# Interface variants of a minibinder against peptidase M20

The target was peptidase M20 from an unclassified member of candidate division NC10.

Target sequence: MSRESYMTLLRTADPRIAELLDQGFEFVTNAFRSGQAPRGVPARDCDQMAARLRREGWEVELAPAYDERGKALPQMASLWRRPSA

Starting binder sequence: SKKKAKKVAKEILKIFKENPEAKKEIKKALSKEERKELEKILKELAKTDDEDTIRKLLAELLYILYDAVLSIPPEYKDVIDKLLFIIFFFLLQ

Co-folded model of the target and the binder:
């Protein structure tokens, strides 16, 4: 699935994501919520990634995460960023 | 399953092979140590049939790809997105 097709799906699936897109946020990635990564997976959580992006000067928002079919992934969040003014 | 894990490993290797410019940009977004680890992971994925080993290698790859996704140029984000989705959904099972 292309990024463009995925964005169309997310905009339709979640009104908060639609608002983020309208506000000029871009999708970064999905990431596990704190404590939700499968056992033995050394993954950064969404809060750690958001903190790094904010230190680099981005405005960052978290939203629900969805798979490529529009099914919610409660173990995860989607990360969204835009330049700070 | 062992068959499912090997299929995922082959798909990951195919995506890297078919997208050499994206691989180059991923590596530019990584530290020297992360570049070495990426190449080691890809070599090991090509050699192993063991599901537990594949699962561990894909988890290490996910960690590396998270670093790259934060700074990769927009034109290569589709490739990283595809890699992340494949790894993600395999590891969630």
């Amino acid at each position: 699935m292309s990024r463009e097709s995925y964005m169309t799906l997310l905009r339709t699936a979640d009104p908060r994501i639609a608002e983020l897109l309208d506000q000029g946020f871009e999708f970064v990635t999905n990431a596990f919520r704190s404590g939700q990564a499968p056992r033995g997976v050394p993954a950064r959580d969404c809060d750690q990634m958001a903190a790094r992006l904010r230190r680099e000067g981005w405005e960052v928002e978290l939203a629900p995460a969805y798979d490529e079919r529009g099914k919610a992934l409660p173990q995860m969040a989607s990360l969204w960023r835009r330049p700070s003014a | 399953s062992k068959k499912k894990a090997k299929k995922v490993a082959k798909e990951i290797l195919k995506i890297f092979k078919e997208n050499p410019e994206a691989k180059k940009e991923i590596k530019k977004a990584l530290s020297k140590e992360e570049r070495k680890e990426l190449e080691k992971i890809l070599k090991e994925l090509a050699k192993t049939d063991d599901e537990d080993t594949i699962r561990k290698l894909l988890a290490e790859l996910l960690y590396i790809l998270y670093d790259a996704v934060l700074s990769i140029p927009p034109e290569y984000k589709d490739v990283i997105d595809k890699l992340l989705f494949i790894i993600f959904f395999f590891l969630l099972q």

All structures and effects on binding were computed rather than measured, each outcome reflecting how a structure prediction model judged the interface.

## 1. V69K/F85I

In the starting binder, V69 on helix 4 rested against target T29, and F85 on helix 5 lay against target Y6 and E68. The predicted effect of V69K/F85I was strongly negative, so the start remained the running best. The mutant could not be placed reliably on the target. A charge in a packed position or the loss of an aromatic ring could have been responsible.

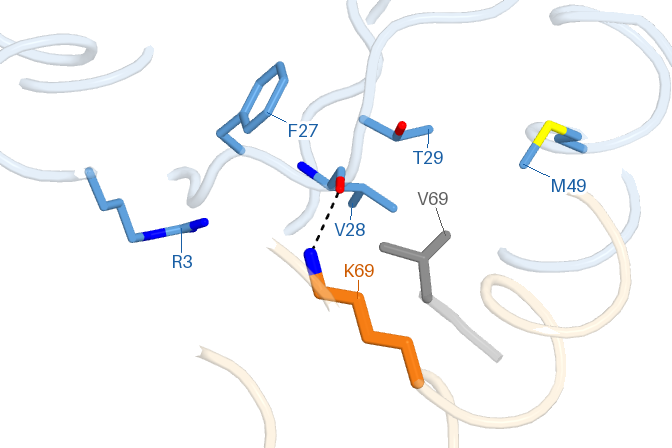
V69K near target V28, T29 and M49, with the old side chain in gray, the new one in orange and target residues in blue. Here and below, any dashes link polar atoms that lie close in one sampled model; the text counts only contacts that most of the models share.

## 2. Y63W

Y63W enlarged a ring on binder helix 4 that lay along the target loop at P42, A43 and R44. The mutant scored about level with the running best and was set aside. Tryptophan touched the same residues, suggesting that its extra surface found little use.

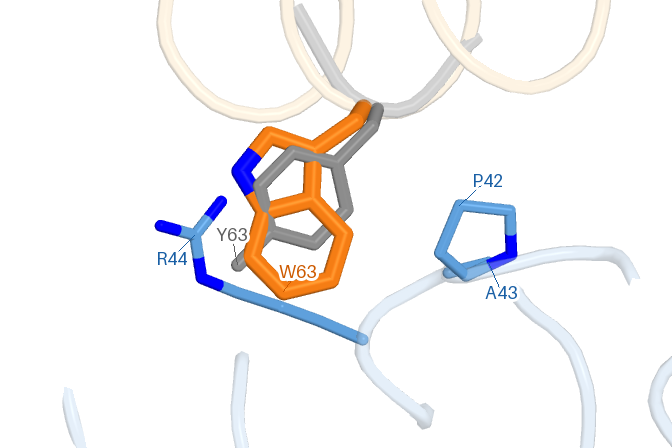
Y63W beside target P42, A43 and R44.

## 3. L84F/F85I

L84F/F85I changed neighbours on binder helix 5, where L84 only grazed target T29 and F85 met target Y6 and E68. This mutant scored far below the running best and was dropped. No dependable bound arrangement emerged. The shared F85I edit was a plausible cause here and in the first mutant, although it was not tested alone.

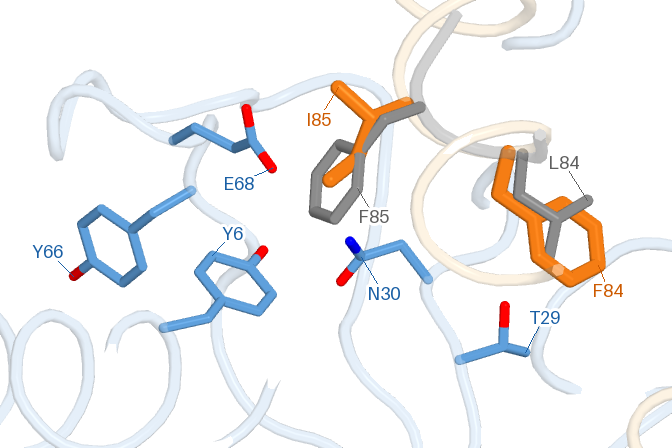
L84F/F85I with target Y6, T29, N30 and E68.

## 4. Y66K

Binder Y66, on helix 4, hydrogen-bonded to the backbone of target N30 and touched target A31 and M49. Y66K had a negative predicted effect, and tyrosine stayed. Lysine preserved the hydrogen bond and the M49 contact but no longer reached A31. A thin, flexible chain probably filled this site less well than a flat ring.

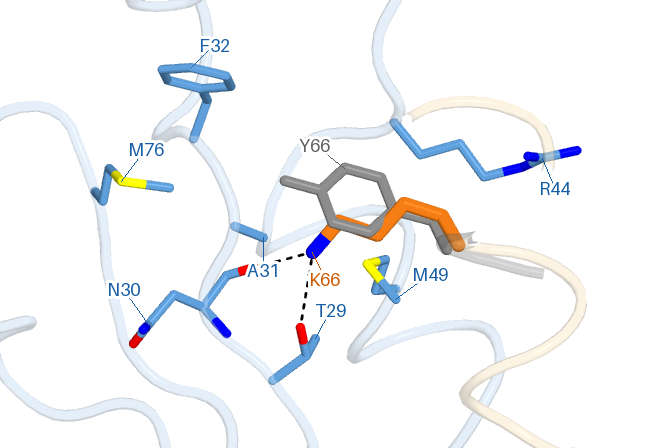
Y66K among target N30, A31 and M49.

## 5. Y63F

Y63F removed the hydroxyl from the binder ring lying against target P42, A43 and R44. The predicted effect was neutral, leaving the running best unchanged. Phenylalanine still met A43 and R44, though not P42, so neither the hydroxyl nor that contact seemed essential.

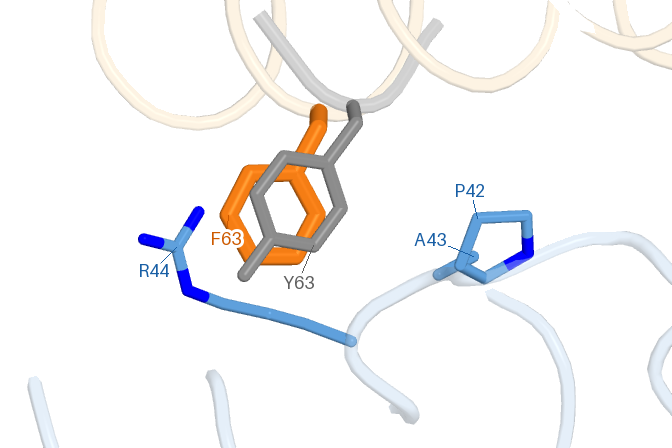
Y63F alongside target P42, A43 and R44.

## 6. F85K

F85K put a positive charge where the binder's ring had contacted target Y6 and E68. It scored below the running best and was not kept. Lysine formed a salt bridge with E68 but lost Y6, while binder Y66 gained contact with target T29. The charge pair apparently could not replace aromatic packing, a reading consistent with the F85I mutants.

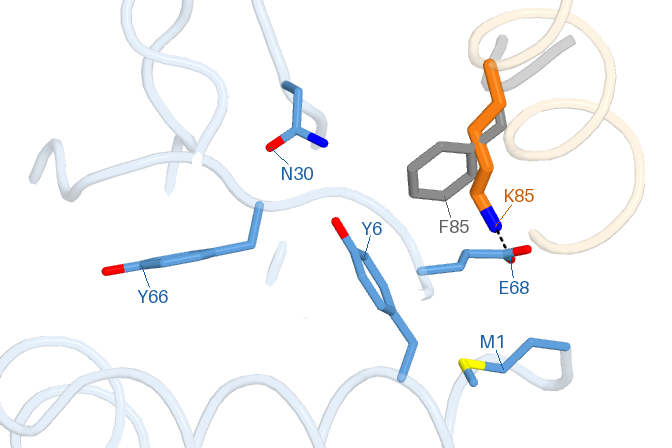
F85K near target Y6 and E68.

## 7. D67Y

On helix 4, binder D67 formed salt bridges with target R44 and R52. The predicted effect of D67Y was negative, so aspartate was retained. Tyrosine touched and hydrogen-bonded to those arginines but could not balance their charge. Its bulk may also have displaced the helix, since binder Y66, V69 and L70 lost contact with target A31, T29 and M49, respectively.

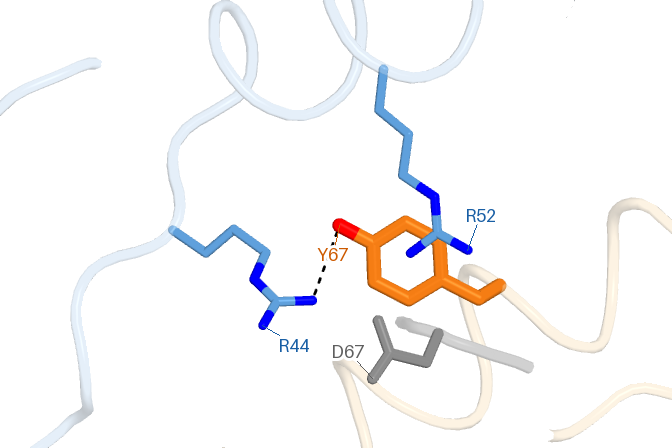
D67Y with target R44 and R52.

## 8. A59E

A59E replaced a small residue on binder helix 4 that touched V41 in a target loop. The mutant scored much like the running best and was not adopted. Glutamate found no lasting partner, and binder Y66 lost its hydrogen bond to the target N30 backbone. A carboxylate presumably had little to offer the nonpolar valine.

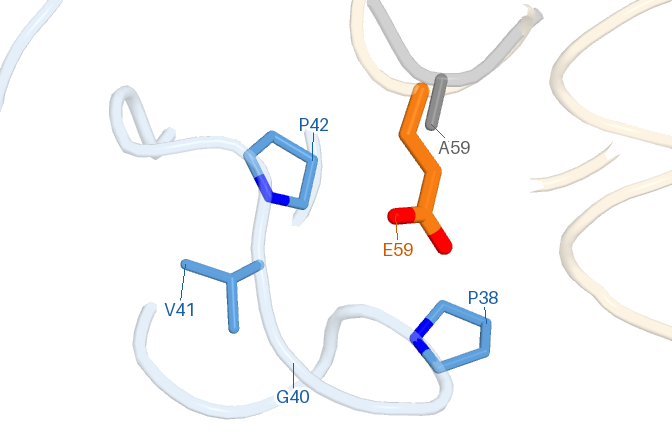
A59E near target G40, V41 and P42.

## 9. L70I

Binder L70, on helix 4, sat against the helical target residues M49, R52 and L53, and its backbone hydrogen-bonded to target R81. L70I scored above the starting design and became the running best. Isoleucine kept these contacts except M49, and binder Y66 gained contact with target T29. The helix may have settled differently, but the contacts did not clearly explain the gain.

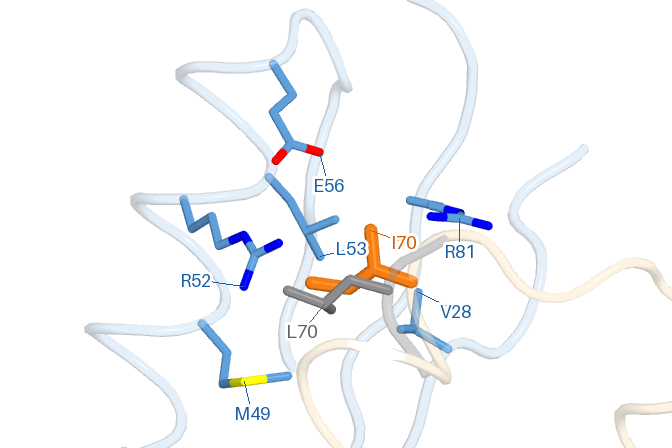
L70I among target M49, R52, L53 and R81.

## 10. F89H

F89H altered a residue on binder helix 5 that had touched target D67 and L73 at the start but had no stable partner in the running best. The predicted effect was strongly positive, and the edit was carried forward with L70I. Histidine lay against target D67 and hydrogen-bonded to target E68. A polar ring able to donate a hydrogen bond probably suited this acidic loop better than a purely hydrophobic one.

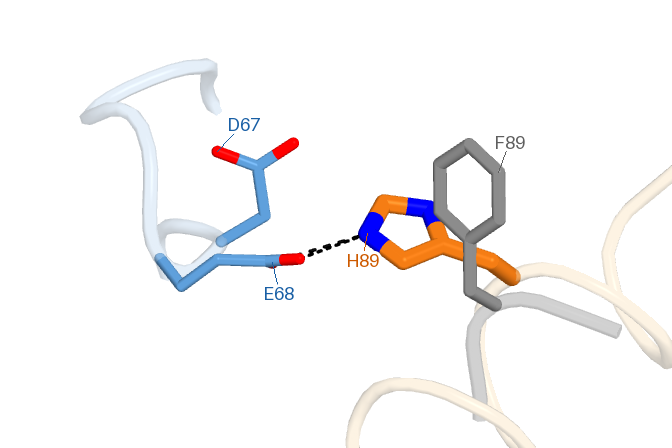
F89H beside target D67 and E68.

## 11. L91M

Binder L91 contacted target V41 from helix 5. L91M made no appreciable difference to the prediction, and leucine stayed. Methionine maintained the V41 contact, while binder Y63 lost its packing and hydrogen bond with target P42. Either nonpolar side chain seemed adequate to cover the valine.

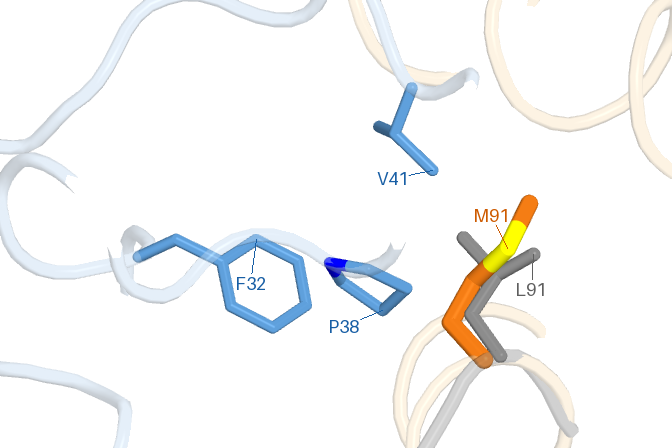
L91M near target F32, P38 and V41.

## 12. R55F/I70Q

R55F/I70Q changed binder helix 4 at R55, which only brushed target P38 and R39, and at I70, which leaned on target R52 and L53. The pair scored on a par with the running best, and neither edit was kept. Glutamine retained only the backbone hydrogen bond to target R81, whereas binder F55 and Y63 gained contact with target V41. A gain may have offset a loss, or both edits may have mattered little.

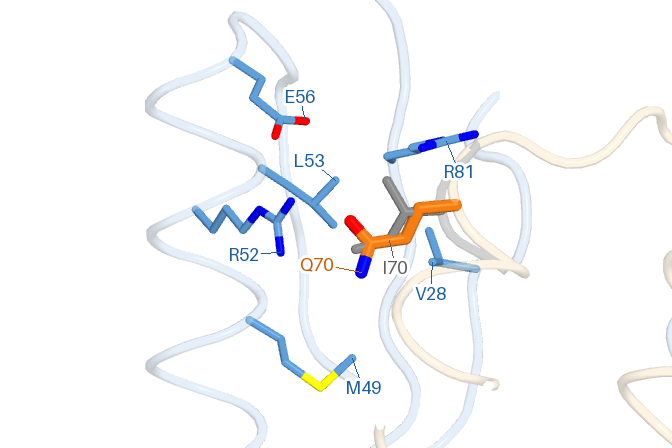
I70Q with target R52, L53 and R81.

## 13. A59I/Y63E

In the running best, binder A59 touched target V41, while binder Y63 lay along target P42, A43 and R44 and hydrogen-bonded to their backbone. A59I/Y63E had a positive predicted effect, and both edits joined the running best.

Isoleucine reached P42 as well as V41. Glutamate stayed against A43 and R44, with backbone-mediated hydrogen bonding and a new salt bridge to R44, and binder L62 gained contact with A43. Broader nonpolar cover and charge pairing could each have helped, but neither edit was tested alone.

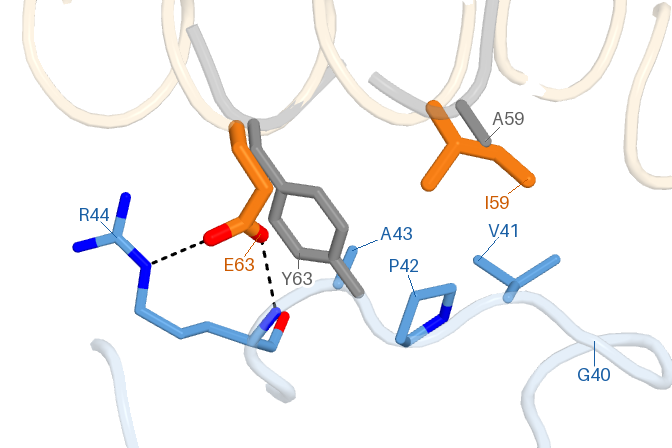
A59I/Y63E along target V41, P42, A43 and R44.

## 14. I70M

I70M placed a longer, unbranched chain where the binder met target R52 and L53. The predicted effect was negligible, so isoleucine remained. Methionine preserved those contacts and the backbone hydrogen bond to target R81, and added target M49. As with leucine, reaching M49 brought no evident advantage.

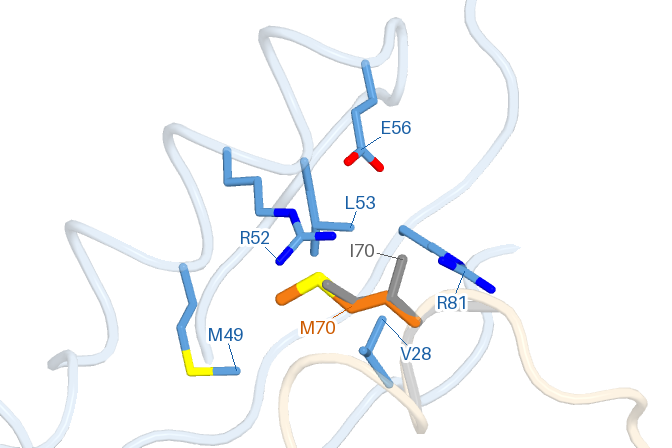
I70M among target M49, R52, L53 and R81.

## 15. L91F

By this stage binder L91 touched target F32 as well as V41. L91F scored close to the running best and was left out. The ring contacted only V41, suggesting that this site tolerated added bulk without benefiting from it.

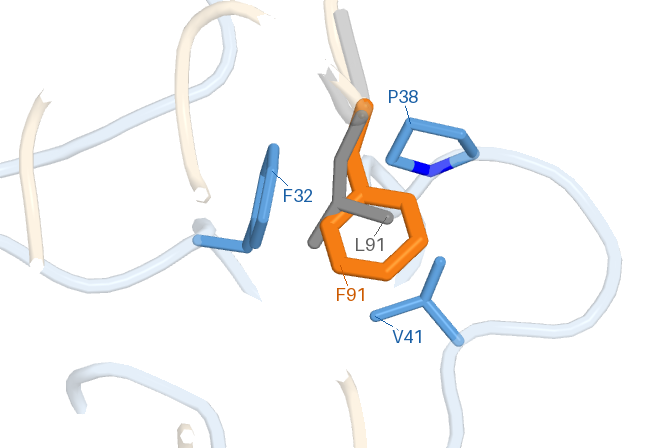
L91F beside target F32, P38 and V41.

## 16. Y66R

Y66R replaced the binder tyrosine that now touched target T29, A31 and M49 and hydrogen-bonded to the target N30 backbone. Its predicted effect was neutral, and the running best stood.

Arginine lost A31 but kept the rest and formed a salt bridge with target D45, which also came close to the like-charged binder E63. Binder I59 shifted from target P42 to G40, binder L62 and E63 lost target A43, and binder F88 gained target F32. The flat guanidinium group and its salt bridge may have compensated for the missing ring in a way that lysine, in an earlier background, had not.

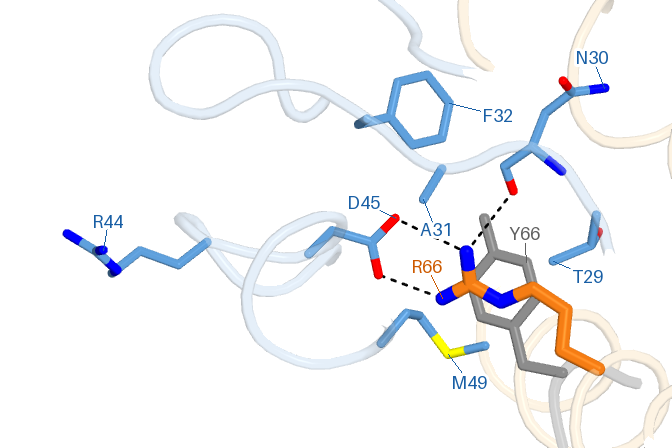
Y66R among target T29, N30, D45 and M49.

## 17. I59M

Binder I59 covered target V41 and P42. With I59M, the design scored roughly even with the running best, and the edit was not retained. Methionine covered the same residues, while binder I70 gained contact with target M49. The loop appeared to accept either hydrophobic shape.

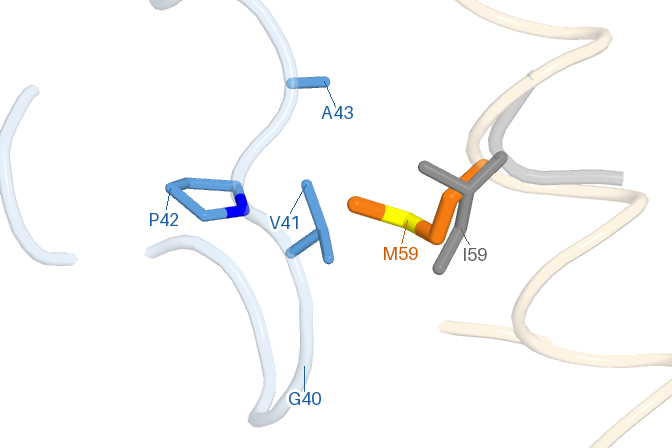
I59M near target G40, V41, P42 and A43.

## The best design and what the predictions favored

The best design carried A59I/Y63E/L70I/F89H. It scored far above the start, and its interface was predicted with confidence.

Final binder sequence: SKKKAKKVAKEILKIFKENPEAKKEIKKALSKEERKELEKILKELAKTDDEDTIRKLLIELLEILYDAVISIPPEYKDVIDKLLFIIFHFLLQ

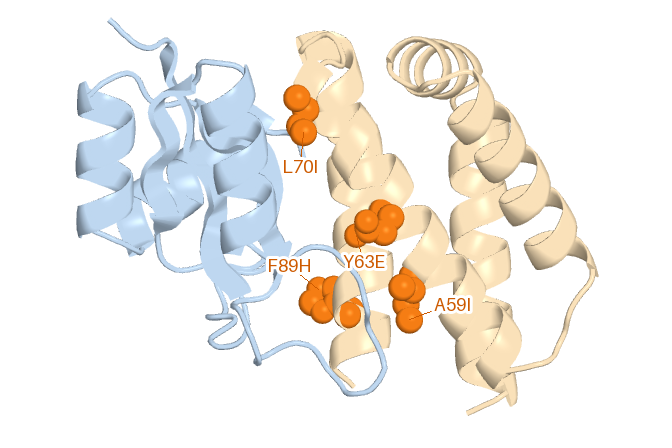
The whole final complex, with the target in pale blue, the binder in pale orange and side chains that differ from the start as orange spheres.

Binder helices 4 and 5 carried the modelled interface. On helix 4, the predictions favored acidic side chains facing the target's arginines: D67 against R44 and R52, and E63 against R44. E63 was favored together with a larger hydrophobic residue at position 59, isoleucine or methionine, over target V41 and P42. Position 66 suited tyrosine or arginine, and at position 70 isoleucine scored above leucine, with methionine comparable to isoleucine.

On helix 5, the predictions favored phenylalanine at position 85 against target Y6 and E68, and above all a hydrogen-bonding histidine at 89 beside target D67 and E68. Position 91 accepted each hydrophobic residue tried. Binder K77 and D81 formed salt bridges with target E26 and R3, respectively, and binder F88 and L92 added packing, but their importance went untested.

The changes to avoid, according to the predictions, were giving up the ring at binder position 85, placing lysine at 66 and exchanging the acid at 67 for tyrosine.